Researcher: A lone tyrosine sits among the helices of our target, the exodeoxyribonuclease 7 small subunit from Aeromonadales.

The target sequence: MAEKESMTSLEQRLNSLEALTQKLEQGDLSIDDAIAIYGQGMELAVSCKKSLDEMTQKLTEARKNAHIALSNEQSQE

The starting minibinder: LPEEIKRLISILKRFAKAGDRVAERTARAAKEAKDAGEMKEHRILAAKLKKRKGWVAATYSLIEELEALLAKVEEILREMGGNNN

Computed backbone of the complex, before any changes:
């Protein structure tokens, strides 16, 4: 599935976003360069958020499956 | 998963703060161009400022969304772990 691929890619994207942030924080960029870097950073941030949303949905499904398993155990008692 | 959400929030707060500083620089440059009578440069910088403000606002909105997502994830994990407590 894509879960392992998403986590590795997510970590890479977070690292890239942090590097872009550091470049902006240095304050030695032209206005045009800063605008370009901010756009790139926003694209990365949105992509990261999408991955986190997908992971959260999988977590919600895992909660549902655990809830079903607990219900089965209670029925046996 | 909460660690990754927390990391993104932390980075985006720094990112937005840096963006605010760039917007201030852009506004200053636009004013200087206007004061110098360089109206073409002024109009170009004013347009860049407007785009910059839009992106910074979107960054803060994304931070709010991520904080809500973090709370949701922590709630789910607490519910799943509560059977062990």
């Amino acid at each position: 599935m894509a879960e392992k691929e998403s986590m590795t890619s997510l970590e890479q994207r977070l690292n890239s976003l942090e590097a872009l942030t550091q470049k902006l924080e240095q304050g030695d960029l032209s206005i045009d360069d800063a605008i370009a870097i901010y756009g790139q950073g926003m694209e990365l941030a949105v992509s990261c958020k999408k991955s986190l949303d997908e992971m959260t949905q999988k977590l919600t499904e895992a909660r549902k499956n655990a809830h079903i398993a607990l219900s089965n155990e209670q029925s046996q008692e | 998963l909460p660690e990754e959400i927390k990391r993104l929030i932390s980075i985006l707060k720094r990112f937005a703060k840096a963006g605010d500083r760039v917007a201030e620089r852009t506004a200053r440059a636009a004013k200087e161009a206007k004061d110098a009578g360089e109206m073409k440069e002024h109009r170009i910088l004013a347009a860049k400022l407007k785009k910059r403000k839009g992106w910074v606002a979107a960054t803060y909105s994304l931070i709010e969304e991520l904080e809500a997502l973090l709370a949701k994830v922590e709630e789910i994990l607490r519910e799943m772990g509560g059977n062990n407590n």

How do they meet?

Modeller: Structures and binding effects here are all computed, not measured. Two binder helices cover that tyrosine, target Y38, and a hydrophobic strip edged with charges. Each trial makes substitutions in the binder and is compared with the baseline, the best design so far.

Researcher: Binder K48 forms a salt bridge with target D32 and rests on I35. Does K48->N disrupt association?

Modeller: No, predicted association is unaffected, so the baseline stays. Asparagine keeps the I35 contact without the bridge, suggesting that this ion pair is dispensable.

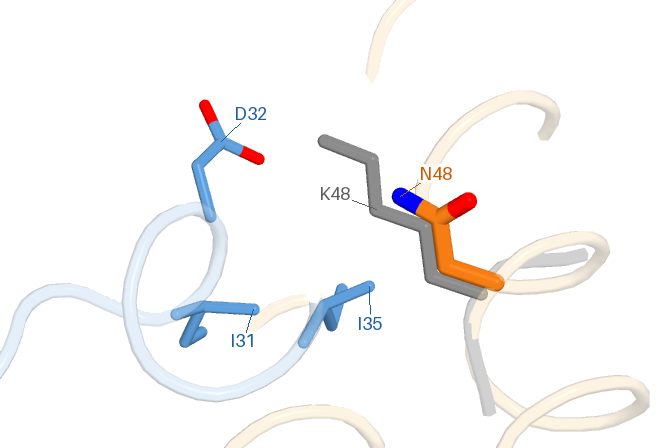
K48->N beside target I31, D32 and I35, with the old side chain gray, the new one orange and target residues blue. Here and below, any dashes link polar atoms that lie close in one sampled model; the text goes by what most predictions agree on, which may be fewer bonds.

Researcher: Binder G19 grazes target Y38, R52 hydrogen-bonds to the A34 backbone and lies against I35 and Y38, and L66 touches K49. Does G19->A+R52->A+L66->E leave affinity intact?

Modeller: Yes, predicted affinity is intact. Binder A19 now meets target Y38, A52 hardly reaches it, and E66 keeps K49 but approaches the like-charged D53. Gains and losses may cancel, and nothing carries forward.

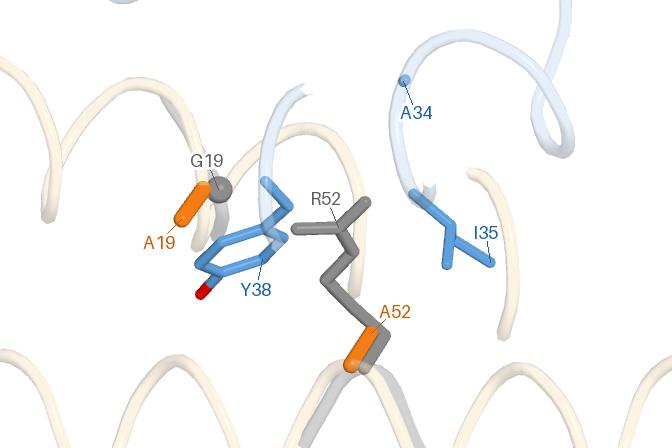
R52->A and G19->A near target A34, I35 and Y38.

Researcher: Binder I5 leans on target L52. What would you expect I5->V to do to binding strength?

Modeller: Probably nothing, so isoleucine stays. Valine still reaches target L52, and the missing carbon seems unimportant.

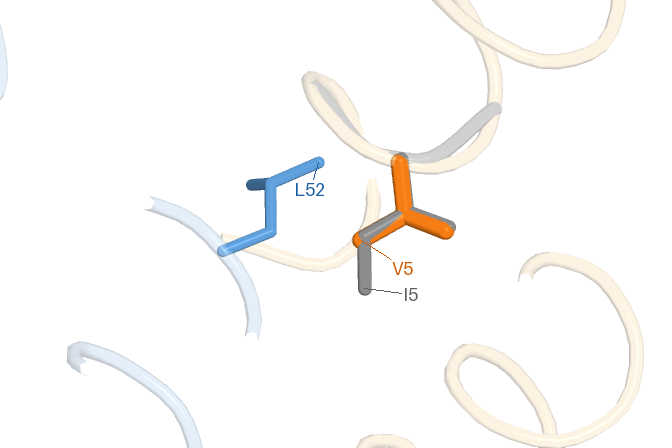
I5->V beside target L52.

Researcher: Binder T26 contacts target I31, L62 contacts A45 and K49, and I76 contacts L59 and R63. Is T26->I+L62->Q+I76->Y likely to gain or lose affinity?

Modeller: Likely neither, and the baseline stands. Binder I26 stays on target I31, Q62 only skims A45 and V46, and Y76 trades L59 for T60 while keeping R63. The packing seems rearranged to no net benefit.

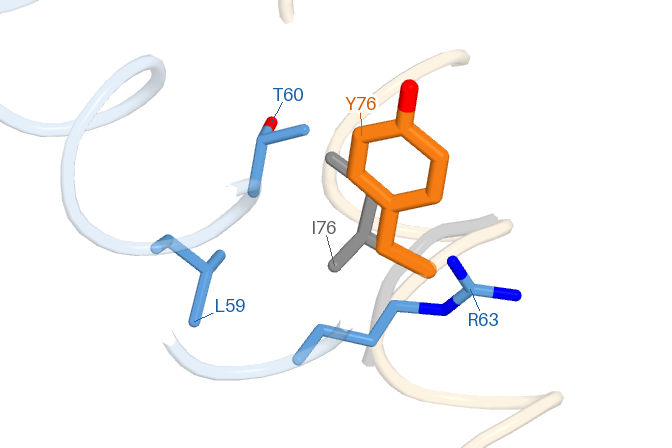
I76->Y among target L59, T60 and R63.

Researcher: Binder R14 bridges to target E18 and E25 and lies against T21. What is the predicted binding consequence of R14->K?

Modeller: None. Lysine loses both salt bridges and only brushes target T21 and E25. Perhaps the bridges add little because water competes for those charges. Arginine stays.

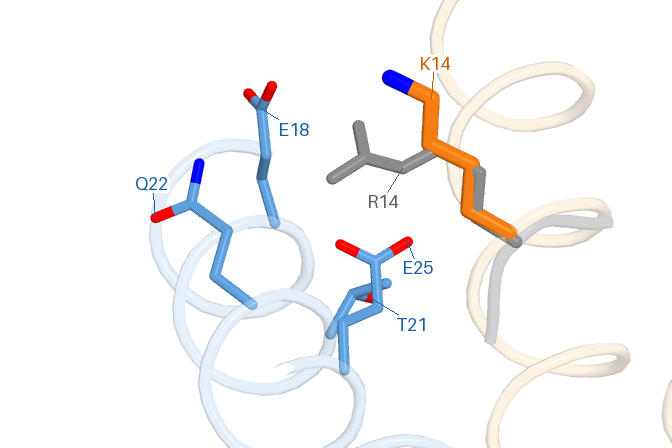
R14->K near target E18, T21, Q22 and E25.

Researcher: Binder R7 touches target L14, hydrogen-bonds to N15 and pairs with E18. F15 nestles among target L17, T21, L24, Y38, G41 and M42, while binder A16 grazes Y38. Does R7->I+F15->L+A16->R disrupt association?

Modeller: No, modelled association is unaffected, and the baseline holds. Binder I7 barely reaches target L14, L15 keeps T21, Y38 and G41, and R16 still grazes Y38. The pocket apparently tolerates a smaller hydrophobic side chain.

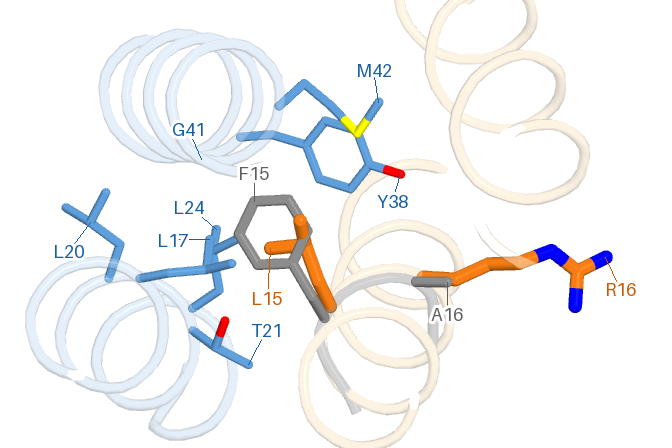
F15->L and A16->R with target L17, L20, T21, L24, Y38, G41 and M42.

Researcher: Binder K48 pairs with target D32, E65 pairs with K49, and L69 sits on L52 and T56. Does K48->D+E65->R+L69->V leave affinity intact?

Modeller: No, predicted affinity drops, and the set is discarded. Binder D48 now faces the acidic target D32, R65 faces the basic K49, and V69 loses L52. Repulsion is a plausible cause, though this trial cannot apportion blame.

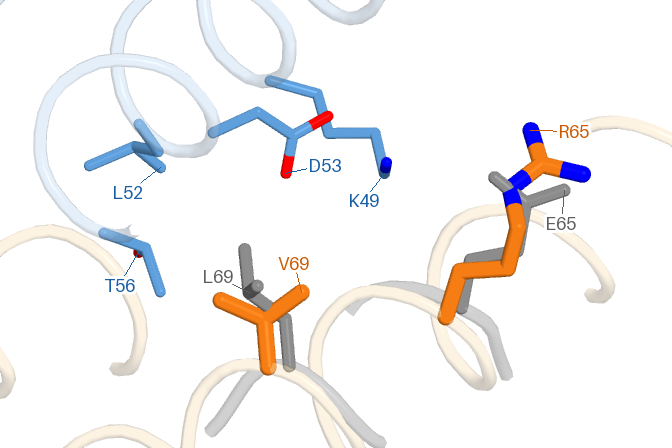
L69->V and E65->R near target K49, L52, D53 and T56.

Researcher: What would you expect from L69->V alone, at that same contact with target L52 and T56?

Modeller: Probably no change in binding, so leucine stays. Valine again touches only target T56. That points to the charge reversals, singly or together, for the previous predicted drop.

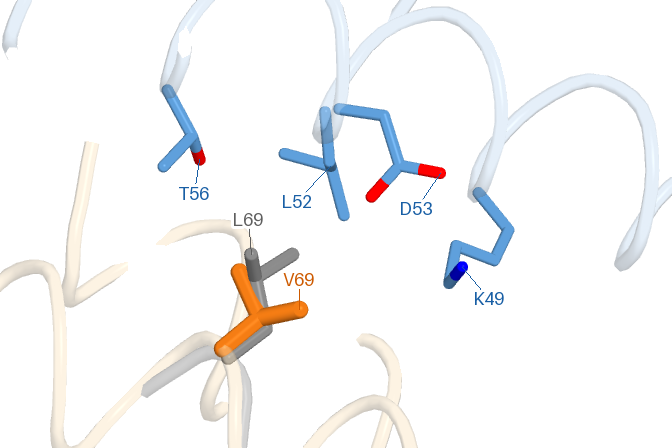
L69->V with target K49, L52, D53 and T56.

Researcher: Binder E4 lies on target M7 and L10, R25 hydrogen-bonds to the L29 backbone, and L69 covers L52 and T56. Should E4->D+R25->E+L69->Q gain or lose affinity?

Modeller: Likely neither, so none is kept. Binder Q69 hydrogen-bonds to target K49, D53, T56 and the L52 backbone. However, binder D4 keeps only target L10, E25 has no lasting contact, and E65 loses its salt bridge, which may offset the new bonds.

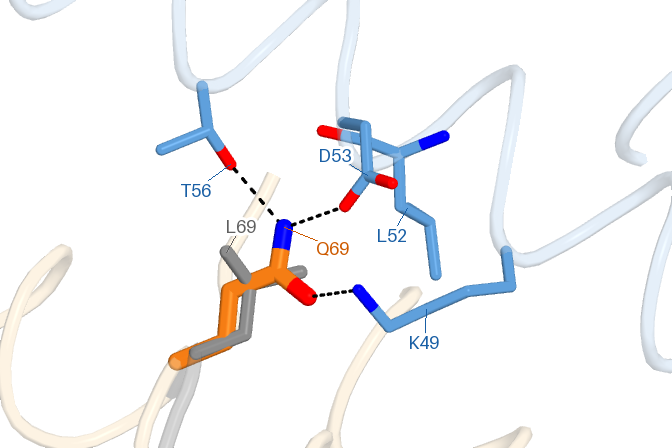
L69->Q among target K49, L52, D53 and T56.

Researcher: Binder R14 pairs with target E18 and E25, L77 touches L59, and E79 pairs with R63. What is the forecast for binding with R14->K+L77->F+E79->D?

Modeller: Unchanged. Binder K14 again loses its bridges, F77 stays on target L59, and D79 keeps R63 while adding a hydrogen bond to H67. Each keeps its chemical class, which may explain the tolerance. The baseline remains.

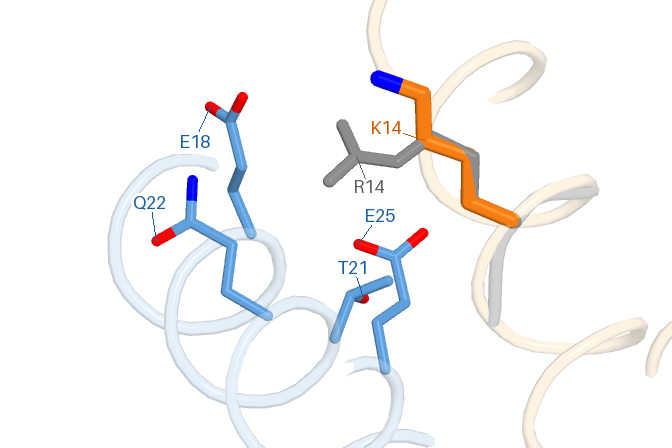
R14->K beside target E18, T21, Q22 and E25.

Researcher: Binder L8 meets target L14 and C48, L66 meets K49, and E79 bridges to R63. Does L8->F+L66->M+E79->A disrupt association?

Modeller: No, computed association is unaffected, and none is adopted. Binder F8 also reaches target L17, A45, K49 and L52, and M66 adds L52. But A79 gives up the bridge, and binder L12, R14 and A18 lose some packing, so the extra bulk may just redistribute contact.

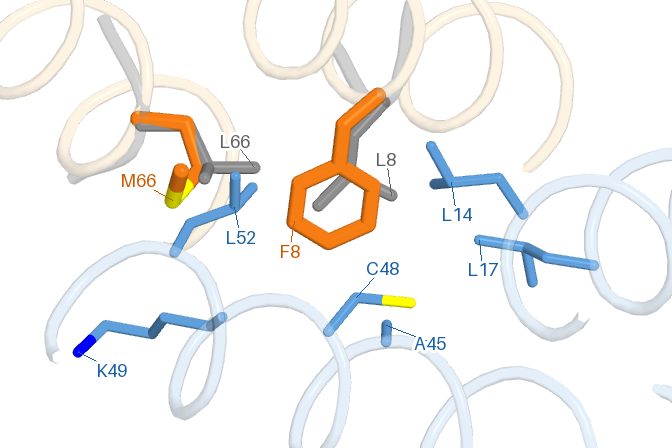
L8->F and L66->M with target L14, L17, A45, C48, K49 and L52.

Researcher: Binder L1 touches target M55, V22 touches A34, and R52 bonds to the A34 backbone while lying on I35 and Y38. Does L1->E+V22->I+R52->W leave affinity intact?

Modeller: Predicted affinity actually increases, and this becomes the baseline. Binder E1 keeps target M55 and hydrogen-bonds to the side chain and backbone of T56. Binder I22 adds target L24, and W52 covers A34, I35 and Y38. A polar anchor and fuller hydrophobic cover could both help, but their shares are unresolved.

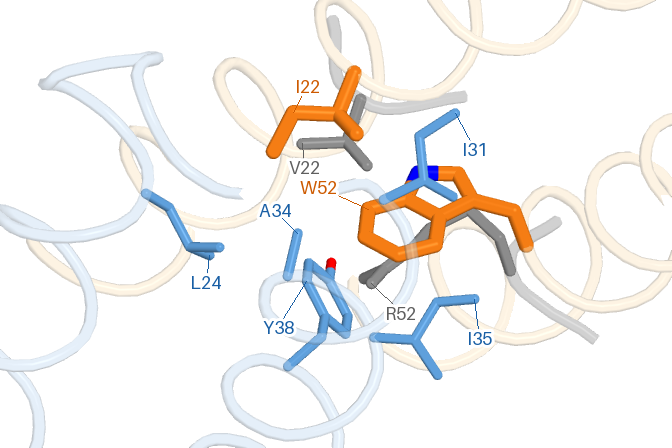
R52->W and V22->I near target L24, I31, A34, I35 and Y38.

Researcher: Binder L66 rests on target K49. What would you expect L66->M to do to binding?

Modeller: Probably nothing, so leucine remains. Methionine also rests on target K49, whose carbon stem seems to accept either hydrophobic partner.

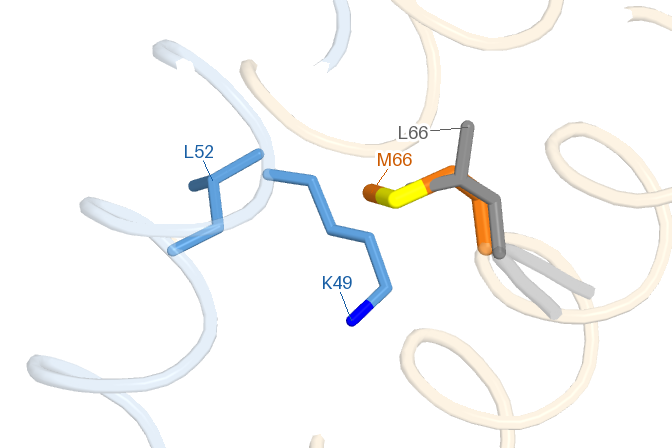
L66->M beside target K49 and L52.

Researcher: Binder F15 contacts target T21, L24, Y38, G41 and M42, W55 contacts I35 and Y38, and L69 contacts L52 and T56. Is F15->L+W55->Y+L69->Q likely to gain or lose affinity?

Modeller: Likely to gain, and all three enter the baseline. Binder L15 keeps just target T21 and Y38, Y55 adds G39, and Q69 again hydrogen-bonds to K49, D53, T56 and the L52 backbone. An amide suits those polar neighbours, and smaller side chains may settle better around Y38. Still, F15->L and L69->Q each appeared in earlier neutral sets, so no single substitution earns the credit.

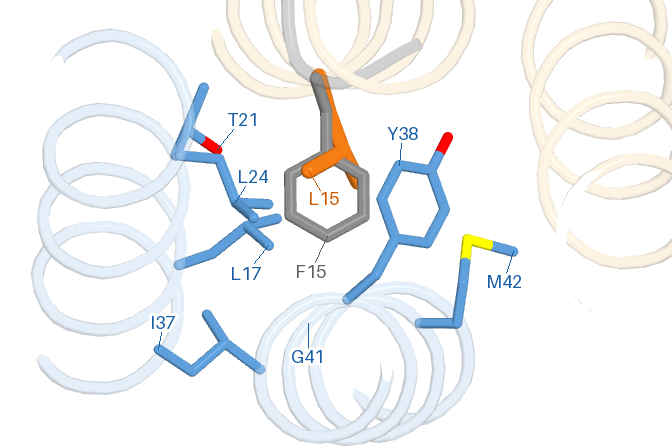
F15->L among target L17, T21, L24, I37, Y38, G41 and M42.

Researcher: In this baseline, binder E1 lies against target M55. What is the predicted effect of E1->L on binding?

Modeller: Decline. Glutamate stays. Leucine touches target M55 too, so the contacts don't explain the result. One possibility is that it cannot make the hydrogen bonds to T56 that glutamate forms in some models.

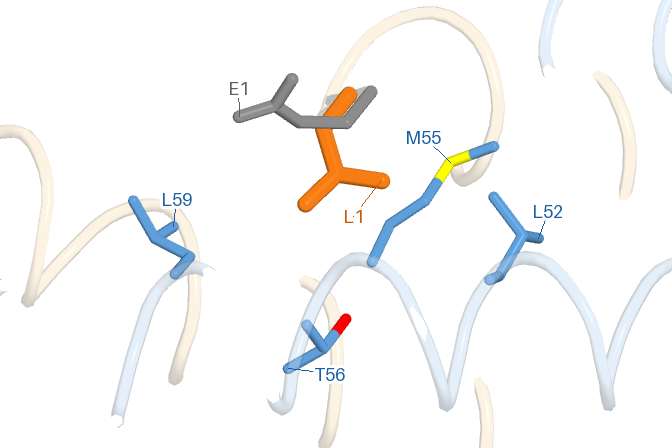
E1->L near target L52, M55, T56 and L59.

Researcher: Binder W52 spans target A34, I35 and Y38. Does W52->I disrupt association?

Modeller: No, predicted association is promoted, giving a new baseline. Isoleucine keeps target I35 and Y38 and lets go of A34, while binder V56 gains contact with Y38. A compact, branched side chain may let the helix sit more snugly.

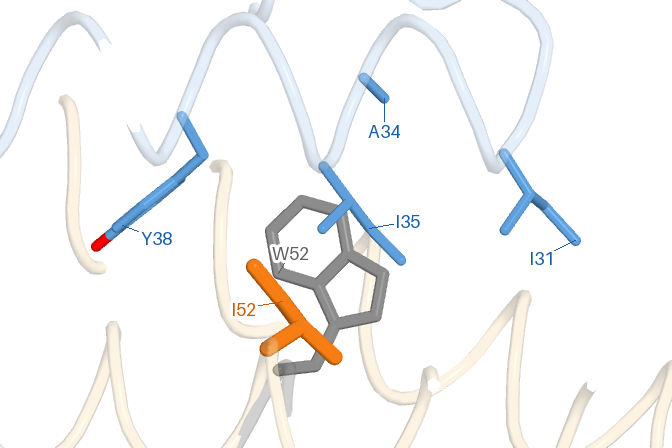
W52->I with target I31, A34, I35 and Y38.

Researcher: Binder I11 lies on target L17 and E18. Does I11->D leave affinity intact?

Modeller: Yes, predicted affinity is intact, though isoleucine is retained. Aspartate keeps target L17 but sits near the like-charged E18. Binder L8 and L12 gain contact with target A45, which might compensate.

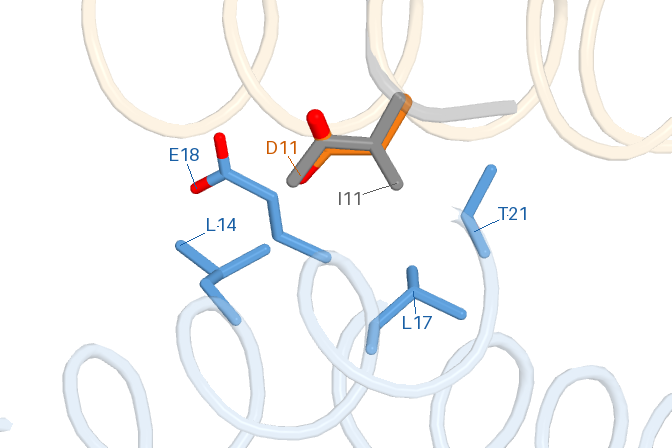
I11->D beside target L14, L17, E18 and T21.

Researcher: Binder Y55 covers target I35, Y38 and G39. What would you expect Y55->F to do to binding strength?

Modeller: Probably nothing, and tyrosine stays. Phenylalanine makes the same contacts, suggesting that the ring does the packing and the hydroxyl is optional.

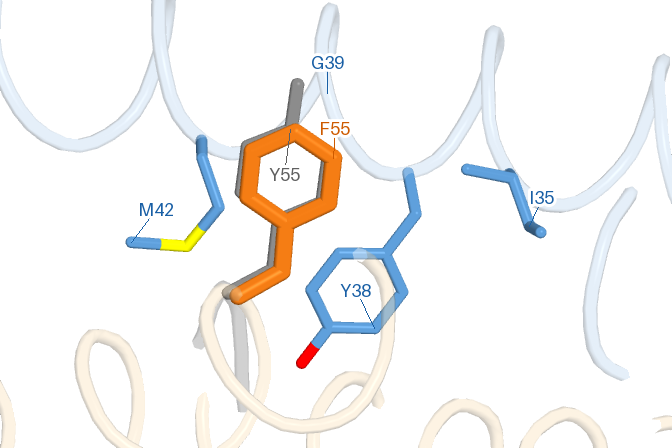
Y55->F near target I35, Y38, G39 and M42.

Researcher: Which design comes out best overall?

Modeller: The one carrying L1->E+F15->L+V22->I+R52->I+W55->Y+L69->Q. Its modelled interface is confident, and its predicted binding is far better than at the start.

Its sequence: EPEEIKRLISILKRLAKAGDRIAERTARAAKEAKDAGEMKEHRILAAKLKKIKGYVAATYSLIEELEAQLAKVEEILREMGGNNN

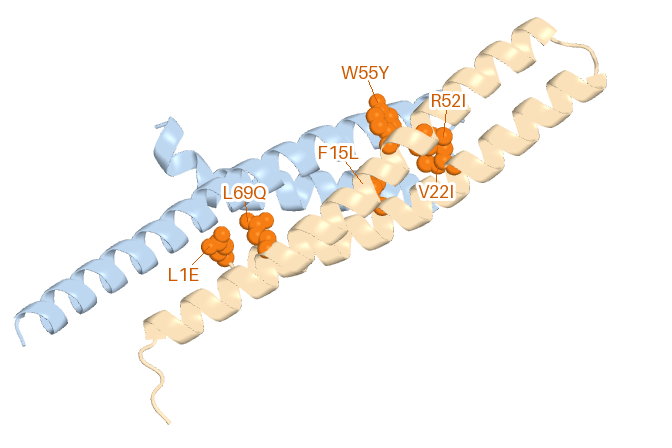
The whole final complex, with the target pale blue, the binder pale orange and side chains that differ from the start as orange spheres.

Researcher: What does this target want from a binder?

Modeller: The predictions favor close hydrophobic cover around target A34, I35 and Y38: leucine at binder position 15, isoleucine at 22 and 52, and tyrosine or phenylalanine at 55. Bigger need not be better, since isoleucine outperforms tryptophan at 52. Binder T59 hydrogen-bonds to target Y38, while I5, L8, L62, L66, V73, I76, L77 and M80 continue the packing, though several tolerate substitution and others are untested.

They also favor polar side chains near target T56. Glutamate at binder position 1 beats leucine in a direct comparison, while glutamine at 69, bonding to target K49, D53 and T56, has support only in combination.

Individual salt bridges appear expendable, and extra contacts alone promise no gain. Avoid pairing an acid at binder 48, facing target D32, with a base at 65, facing target K49. Like charges seem tolerated at binder 11 and 66, but the design with that double reversal is predicted to bind more weakly.